# Side-chain substitutions in a minibinder against an HxlR-type protein

The target was an HxlR-type helix-turn-helix domain-containing protein from *Mammaliicoccus*, possibly one domain of a longer chain.

Target sequence: MLYMKRGNVMRPINEEKVIHNLGQLGDNYGLLVLAKLSNKEQEQRIILSELEHYNQHMIKQSLELLVENQFLQVRIEEIMPPNIYYKLTEQGALLIPVLEQIEALKI

Starting binder, 92 residues: SGDRERELRRYRAEAERTLAWLAEAARAGRDLGIPRPFFGRIVRRAAEIFIRAADGDESEYRRRLREILREARSEQLRAALEGVLEILEAAS

The predicted pose of the binder on its target:
């Protein structure tokens, strides 16, 4: 519950932590990738196909960053050619309600 | 024996699929999509397949890989081809 006292209207949020966590997502390609994923594994080829309109190099970089920052986990099947799979971690899944709130915003 | 012959056929089939994959990426000007943490492992796996498929003489696989390398433009693809060739040359 928000509380207002005379002359001091500030939400008690740790802004440094929020800014840090947002930085761990990288650019807007990170949010785009997260929006397409679920708690089920998804093949990289399918993810790239679903996002074919976007710069494929940037999408691949975002996948790698999200794995590095523990929003995604990656599994590789070492058949040749290799199959590469991604899925949300528990931490990544926490972002889905946030993305839904962002989607619901009215400019 | 029969088990060895079947295993060799499987490696040779896998080697052909691997070459086709690399060649297609080279013709398309694309990288391989391999995340950085897995890159070295995939390169070593590819080299292992070619070594096993060659069964003692990797020269034809080295030649075909060099042909693909001449077409390759992606830095990741070039690094992968060079890495595989390096391993094959060290094994000869």
């Amino acid at each position: 519950m928000l509380y207002m006292k005379r002359g001091n209207v500030m939400r008690p949020i740790n802004e440094e932590k929020v800014i840090h966590n947002l930085g761990q997502l990288g650019d807007n390609y990170g949010l785009l990738v997260l929006a397409k994923l679920s708690n089920k594994e998804q093949e990289q080829r399918i993810i790239l196909s679903e996002l074919e309109h976007y710069n494929q190099h940037m999408i691949k970089q975002s996948l790698e960053l999200l794995v590095e920052n523990q929003f995604l986990q990656v599994r590789i099947e070492e058949i040749m050619p290799p199959n590469i799979y991604y899925k949300l971690t528990e931490q990544g899944a926490l972002l889905i309600p946030v993305l839904e709130q962002i989607e619901a915003l009215k400019i | 024996s029969g088990d060895r012959e079947r295993e060799l056929r499987r490696y040779r089939a896998e080697a052909e699929r691997t070459l086709a994959w690399l060649a297609e990426a080279a013709r398309a000007g694309r990288d391989l999509g391999i995340p950085r943490p897995f890159f070295g492992r995939i390169v070593r796996r590819a080299a292992e397949i070619f070594i096993r498929a060659a069964d003692g003489d990797e020269s034809e696989y080295r030649r075909r890989l060099r042909e693909i390398l001449r077409e390759a433009r992606s830095e990741q693809l070039r690094a992968a081809l060079e890495g595989v060739l390096e391993i094959l040359e060290a094994a000869s």

The target's site combined nonpolar strand residues (Val74, Ile76, Ile84), a loop (Glu78, Met80, Pro81, Pro82) and polar residues on helices (Gln44, Lys60, Glu64). All structures and binding effects were predicted by computation, not measured.

## Alanine in place of Glu86

The starting design served as the first lead. Its Glu86, in helix 4, made no steady target contact. The alanine mutant tied with it on predicted affinity and was not kept. Alanine likewise made no lasting contact.

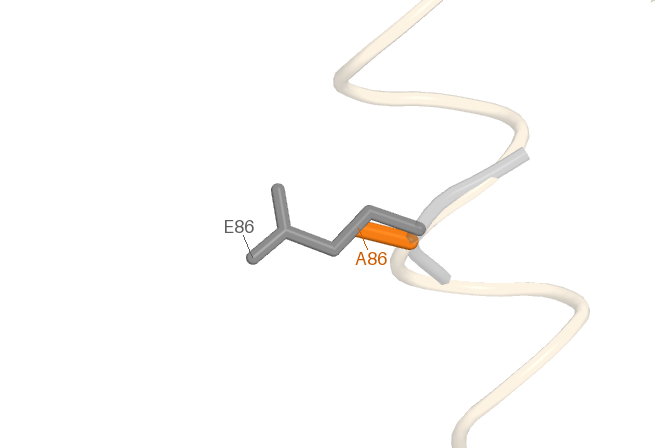
Alanine (orange) in place of Glu86 (gray), with no target residue (blue in other close-ups) near enough to draw. These views use one predicted model apiece and draw its polar contacts as dashes; only those that persist from model to model count as bonds in the text.

## Lysine in place of Arg41, leucine in place of Ala46

In binder helix 2, Arg41 lay against target Glu78 and formed a salt bridge with it, while Ala46 grazed target Met80. Predicted binding fell relative to the current lead. Lysine kept the bridge and leucine reached Met80, but binder Glu14 lost its packing and hydrogen bond with that methionine. Either substitution could have been responsible.

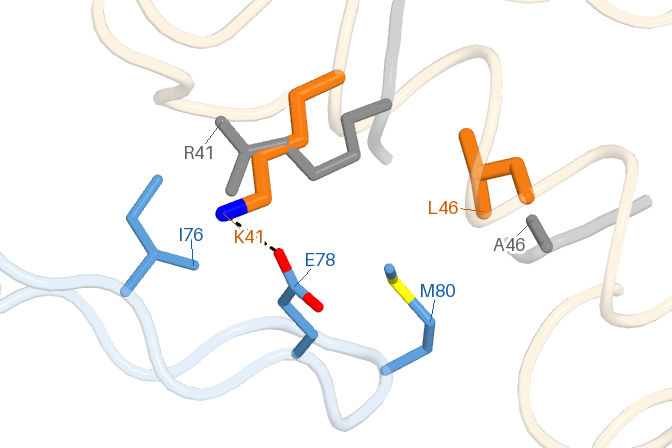
Lys41 and Leu46 replacing arginine and alanine, with target Ile76, Glu78 and Met80.

## Alanine in place of Pro35, asparagine in place of Arg36

The binder's loop residue Pro35 rested on target Ile84, and Arg36 paired with target Glu64. Recognition was predicted to deteriorate sharply, and no reliable binding arrangement emerged. Lost loop rigidity, lost charge pairing or both may have contributed.

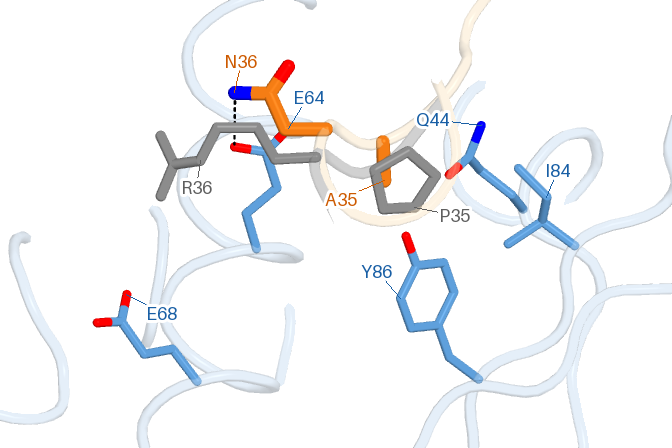
Ala35 and Asn36 replacing proline and arginine, near target Glu64, Glu68 and Ile84.

## Tyrosine in place of Ile42

Ile42, in binder helix 2, nestled among target Ile76, Met80 and Pro82. Tyrosine greatly reduced computed affinity. The complex could not be modelled confidently; the ring was perhaps too bulky for this nonpolar niche.

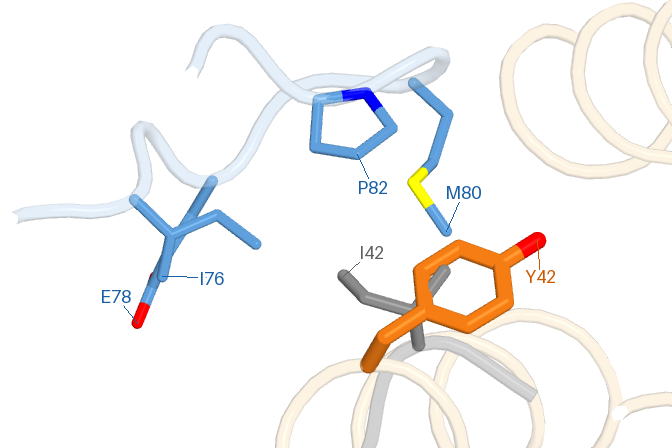
Tyrosine in place of Ile42, with target Ile76, Met80 and Pro82.

## Arginine in place of Ile42

The same nonpolar contact residue became arginine. This mutant lost to the current lead on predicted affinity. Arginine touched target Ile76, formed a salt bridge with Glu78 and hydrogen-bonded to the Glu77 and Glu78 backbone. However, it left Met80 and Pro82, and binder Pro35 left target Ile84. Polar bonds apparently could not replace a close hydrophobic fit.

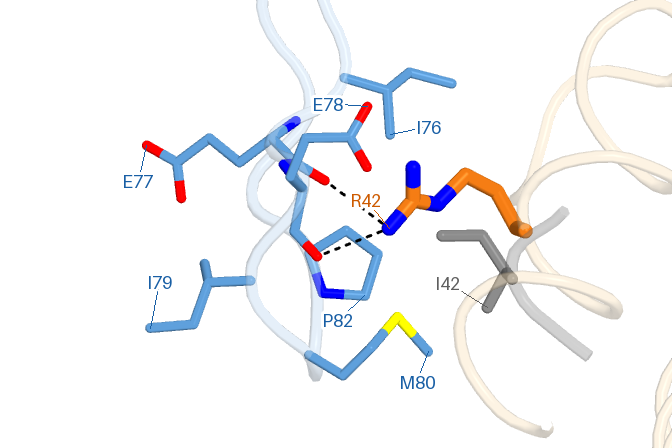
Arginine in place of Ile42, with target Ile76, Glu77, Glu78 and Met80.

## Tyrosine in place of Arg41

Binder Arg41, the partner of target Glu78, was next changed alone. Modelled binding went down with tyrosine. The ring lay against Glu78 and hydrogen-bonded to it, but offered no positive charge, and binder Arg36 lost its bridge to target Glu64. Weaker electrostatic attraction was a plausible cause.

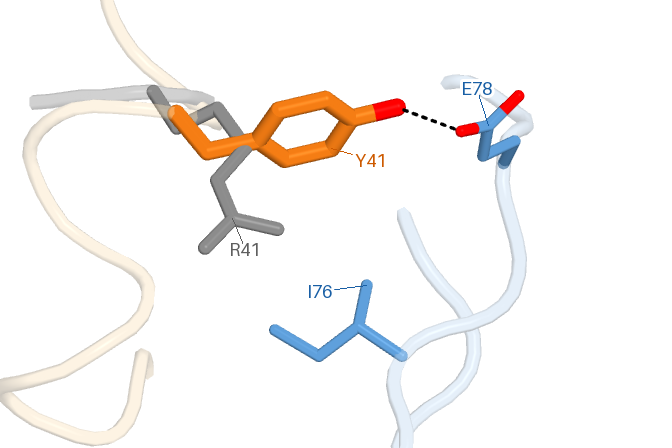
Tyrosine in place of Arg41, with target Ile76 and Glu78.

## Aspartate in place of Gly33

Gly33, in the binder's loop, made a backbone hydrogen bond to target Gln44. With aspartate, recognition was predicted to improve, and this mutant became the current lead. Asp33 kept the bond and added packing and a salt bridge with target Lys60, probably benefiting from a surface that glycine could not reach.

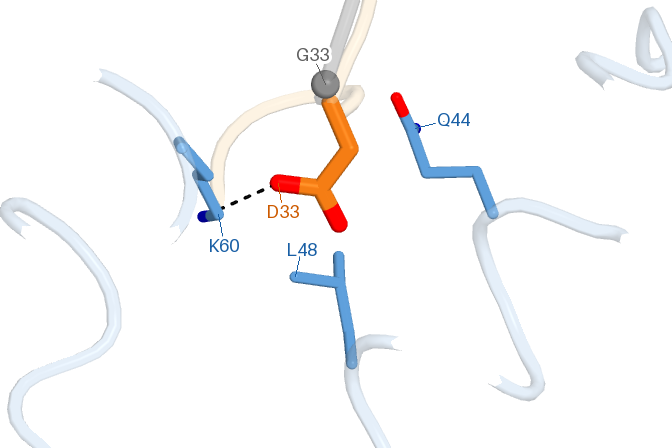
Aspartate in place of Gly33, with target Gln44, Leu48 and Lys60.

## Tyrosine in place of Arg41, alongside Asp33

In the current lead, Arg41 still paired with target Glu78. Tyrosine again reduced predicted affinity, despite packing against and hydrogen-bonding to Glu78. This time binder Arg36 gained contact with target Glu64, pointing to the missing charge at position 41 as the common cause.

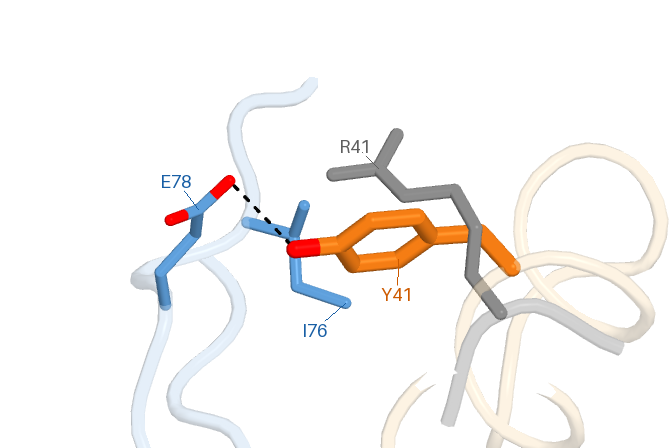
Tyrosine in place of Arg41 in the Asp33 binder, with target Ile76 and Glu78.

## Tyrosine in place of Trp21

Trp21, in binder helix 1, lay against target Pro81 and Pro82. The tyrosine mutant trailed the current lead on computed affinity. Tyrosine touched both prolines and Met80, while binder Arg41 and Ile42 gained packing with target Glu78. These contacts did not explain the loss, although tryptophan's broader ring may have covered the prolines better.

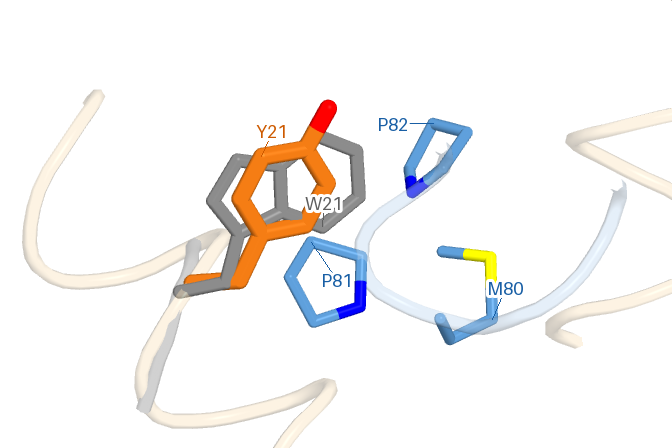
Tyrosine in place of Trp21, with target Met80, Pro81 and Pro82.

## Valine in place of Pro35, proline in place of Arg45

Binder Pro35 touched target Ile84, and Arg45, in helix 2, lay along target Met80. Predicted binding dropped steeply, leaving no dependable model of the complex. Proline lacks a backbone amide hydrogen and may have disrupted the helix, but its effect was not isolated.

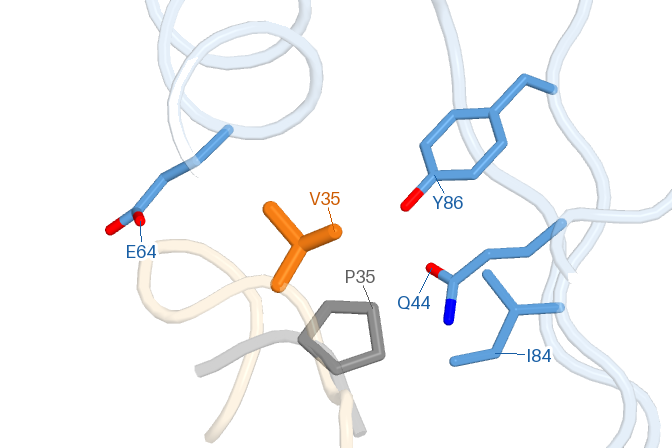
Valine in place of Pro35, near target Ile84 and Tyr86.

## Isoleucine in place of Trp21

This substitution removed the binder ring that covered target Pro81 and Pro82. Modelled recognition deteriorated greatly, and the binder could not be placed with confidence. Tyrosine's milder effect suggested that a flat aromatic face mattered here.

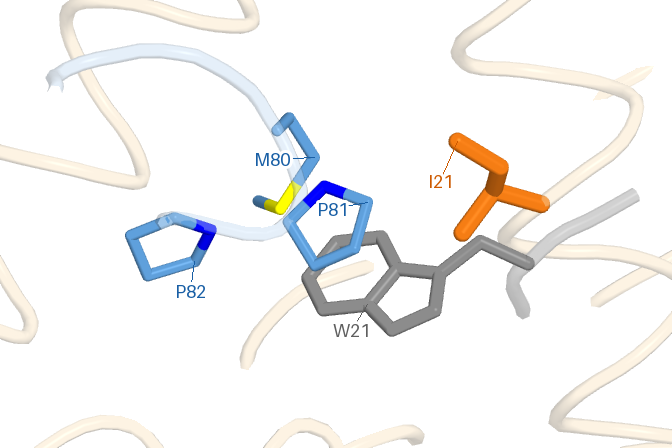
Isoleucine in place of Trp21, with target Met80, Pro81 and Pro82.

## Leucine in place of Phe38

Phe38, in binder helix 2, spanned target Val74, Arg75 and Ile76. Leucine was predicted to be an affinity-reducing change. It kept Val74 and Ile76 but exchanged Arg75 for Ile84, while binder Arg36 gained a backbone hydrogen bond to target Glu64. The flat ring probably fitted the strand better.

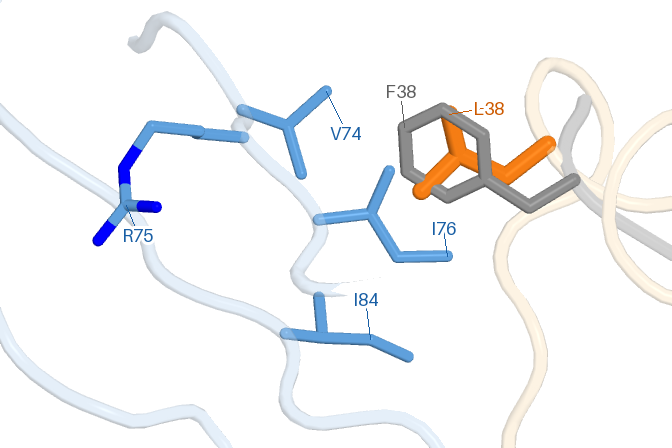
Leucine in place of Phe38, with target Val74, Arg75, Ile76 and Ile84.

## Phenylalanine in place of Asp33

Binder Asp33 engaged target Gln44 and Lys60. The mutant roughly tied with the current lead on predicted affinity, so aspartate stayed. Phenylalanine kept the backbone bond and rested against target Leu48 and Lys60, apparently offsetting the lost salt bridge with nonpolar contact.

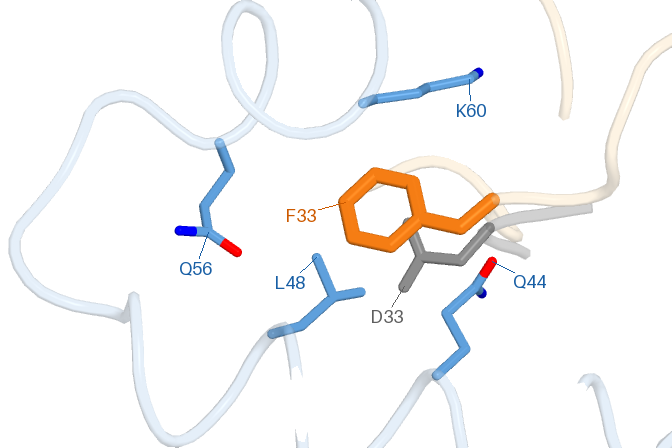
Phenylalanine in place of Asp33, with target Gln44, Leu48 and Lys60.

## Leucine in place of Trp21, tryptophan in place of Ile34

Binder Trp21 covered the target's proline pair, while loop residue Ile34 only brushed target Ile84. Computed binding fell far below that of the current lead, with no trustworthy bound structure. This fitted the other losses at position 21, although added bulk at 34 could also have contributed.

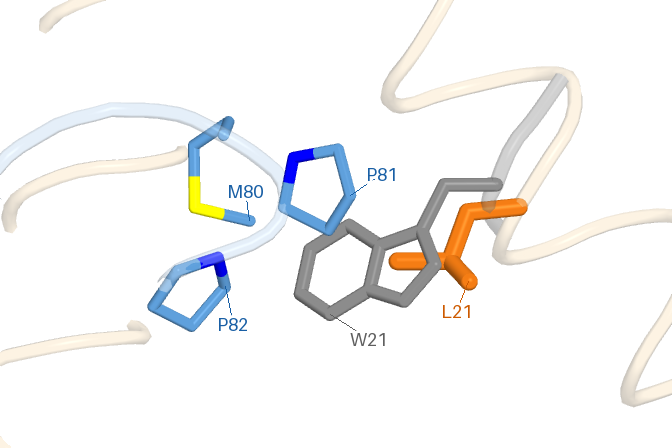
Leucine in place of Trp21, with target Met80, Pro81 and Pro82.

## Tryptophan in place of Leu22, glutamate in place of Gln76

Neither Leu22, in binder helix 1, nor Gln76, in helix 4, touched the target steadily. Recognition was predicted to improve, and the double mutant became the current lead. Neither new residue made lasting contact, so the interface did not explain the gain, and neither could be credited alone.

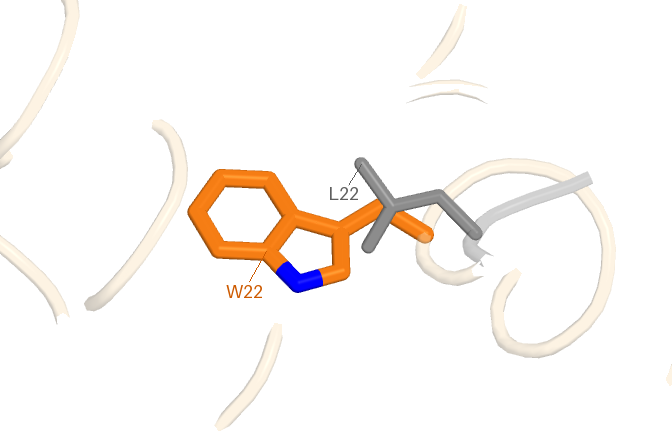
Tryptophan in place of Leu22, with no target residue near enough to draw.

## Leucine in place of Pro37

Pro37, early in binder helix 2, had no stable target contact. Leucine enhanced computed affinity and was carried forward. It only grazed target Val74, but neighbouring binder Arg36 gained a backbone hydrogen bond to target Glu64. A local backbone adjustment may have helped, though the same bond had not rescued the Leu38 mutant.

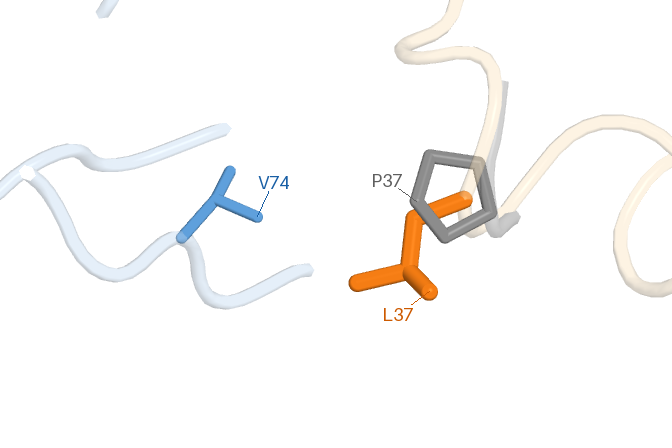
Leucine in place of Pro37, with target Val74.

## Valine in place of Phe38, proline in place of Arg45

Binder Phe38 covered target Val74 through Ile76, and Arg45 touched target Met80. The mutant lost heavily to the current lead on predicted affinity, and its placement was uncertain. Reduced strand coverage, a distorted helix or both were plausible causes.

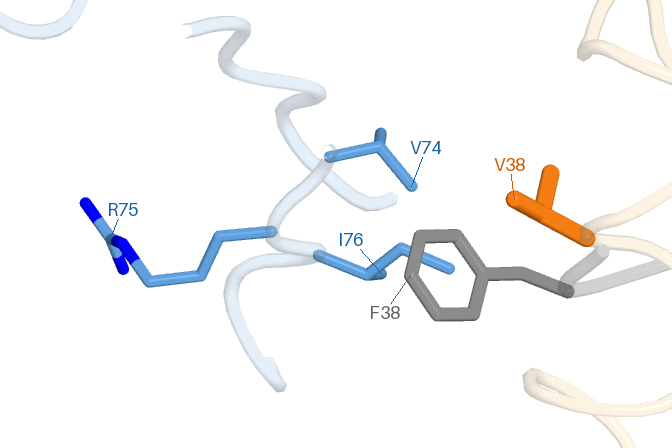
Valine in place of Phe38, with target Val74, Arg75 and Ile76.

## The final design and the target's preferences

The best design carried Trp22, Asp33, Leu37 and Glu76, and its predicted binding was far better than that of the starting binder.

Final sequence: SGDRERELRRYRAEAERTLAWWAEAARAGRDLDIPRLFFGRIVRRAAEIFIRAADGDESEYRRRLREILREARSEELRAALEGVLEILEAAS

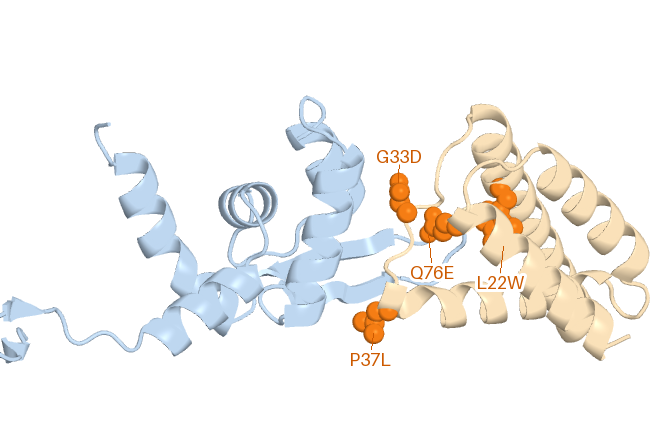
The final complex, with the target pale blue, the binder pale orange and the substituted side chains as orange spheres.

The predictions favored a closely fitted nonpolar centre on the binder: Trp21 over target Met80, Pro81 and Pro82, Phe38 along the strand, and compact Ile42 between strand and loop. In the final model, binder Arg17, Arg45 and Ile49 also engaged target Met80, and Pro35 rested on target Ile84.

Around this centre, they favored a positive charge at binder position 41 for target Glu78, and a side chain at 33, acidic or aromatic, that reached target Lys60. Binder Arg36, never changed alone, paired with target Glu64 and Glu68. Leu37 and the Trp22–Glu76 combination were favored despite little direct contact.

The predictions argued against smaller side chains at 21 or 38, large polar ones at 42 and neutral tyrosine at 41. Double substitutions that removed Pro35 or placed proline at 45 were also strongly disfavored.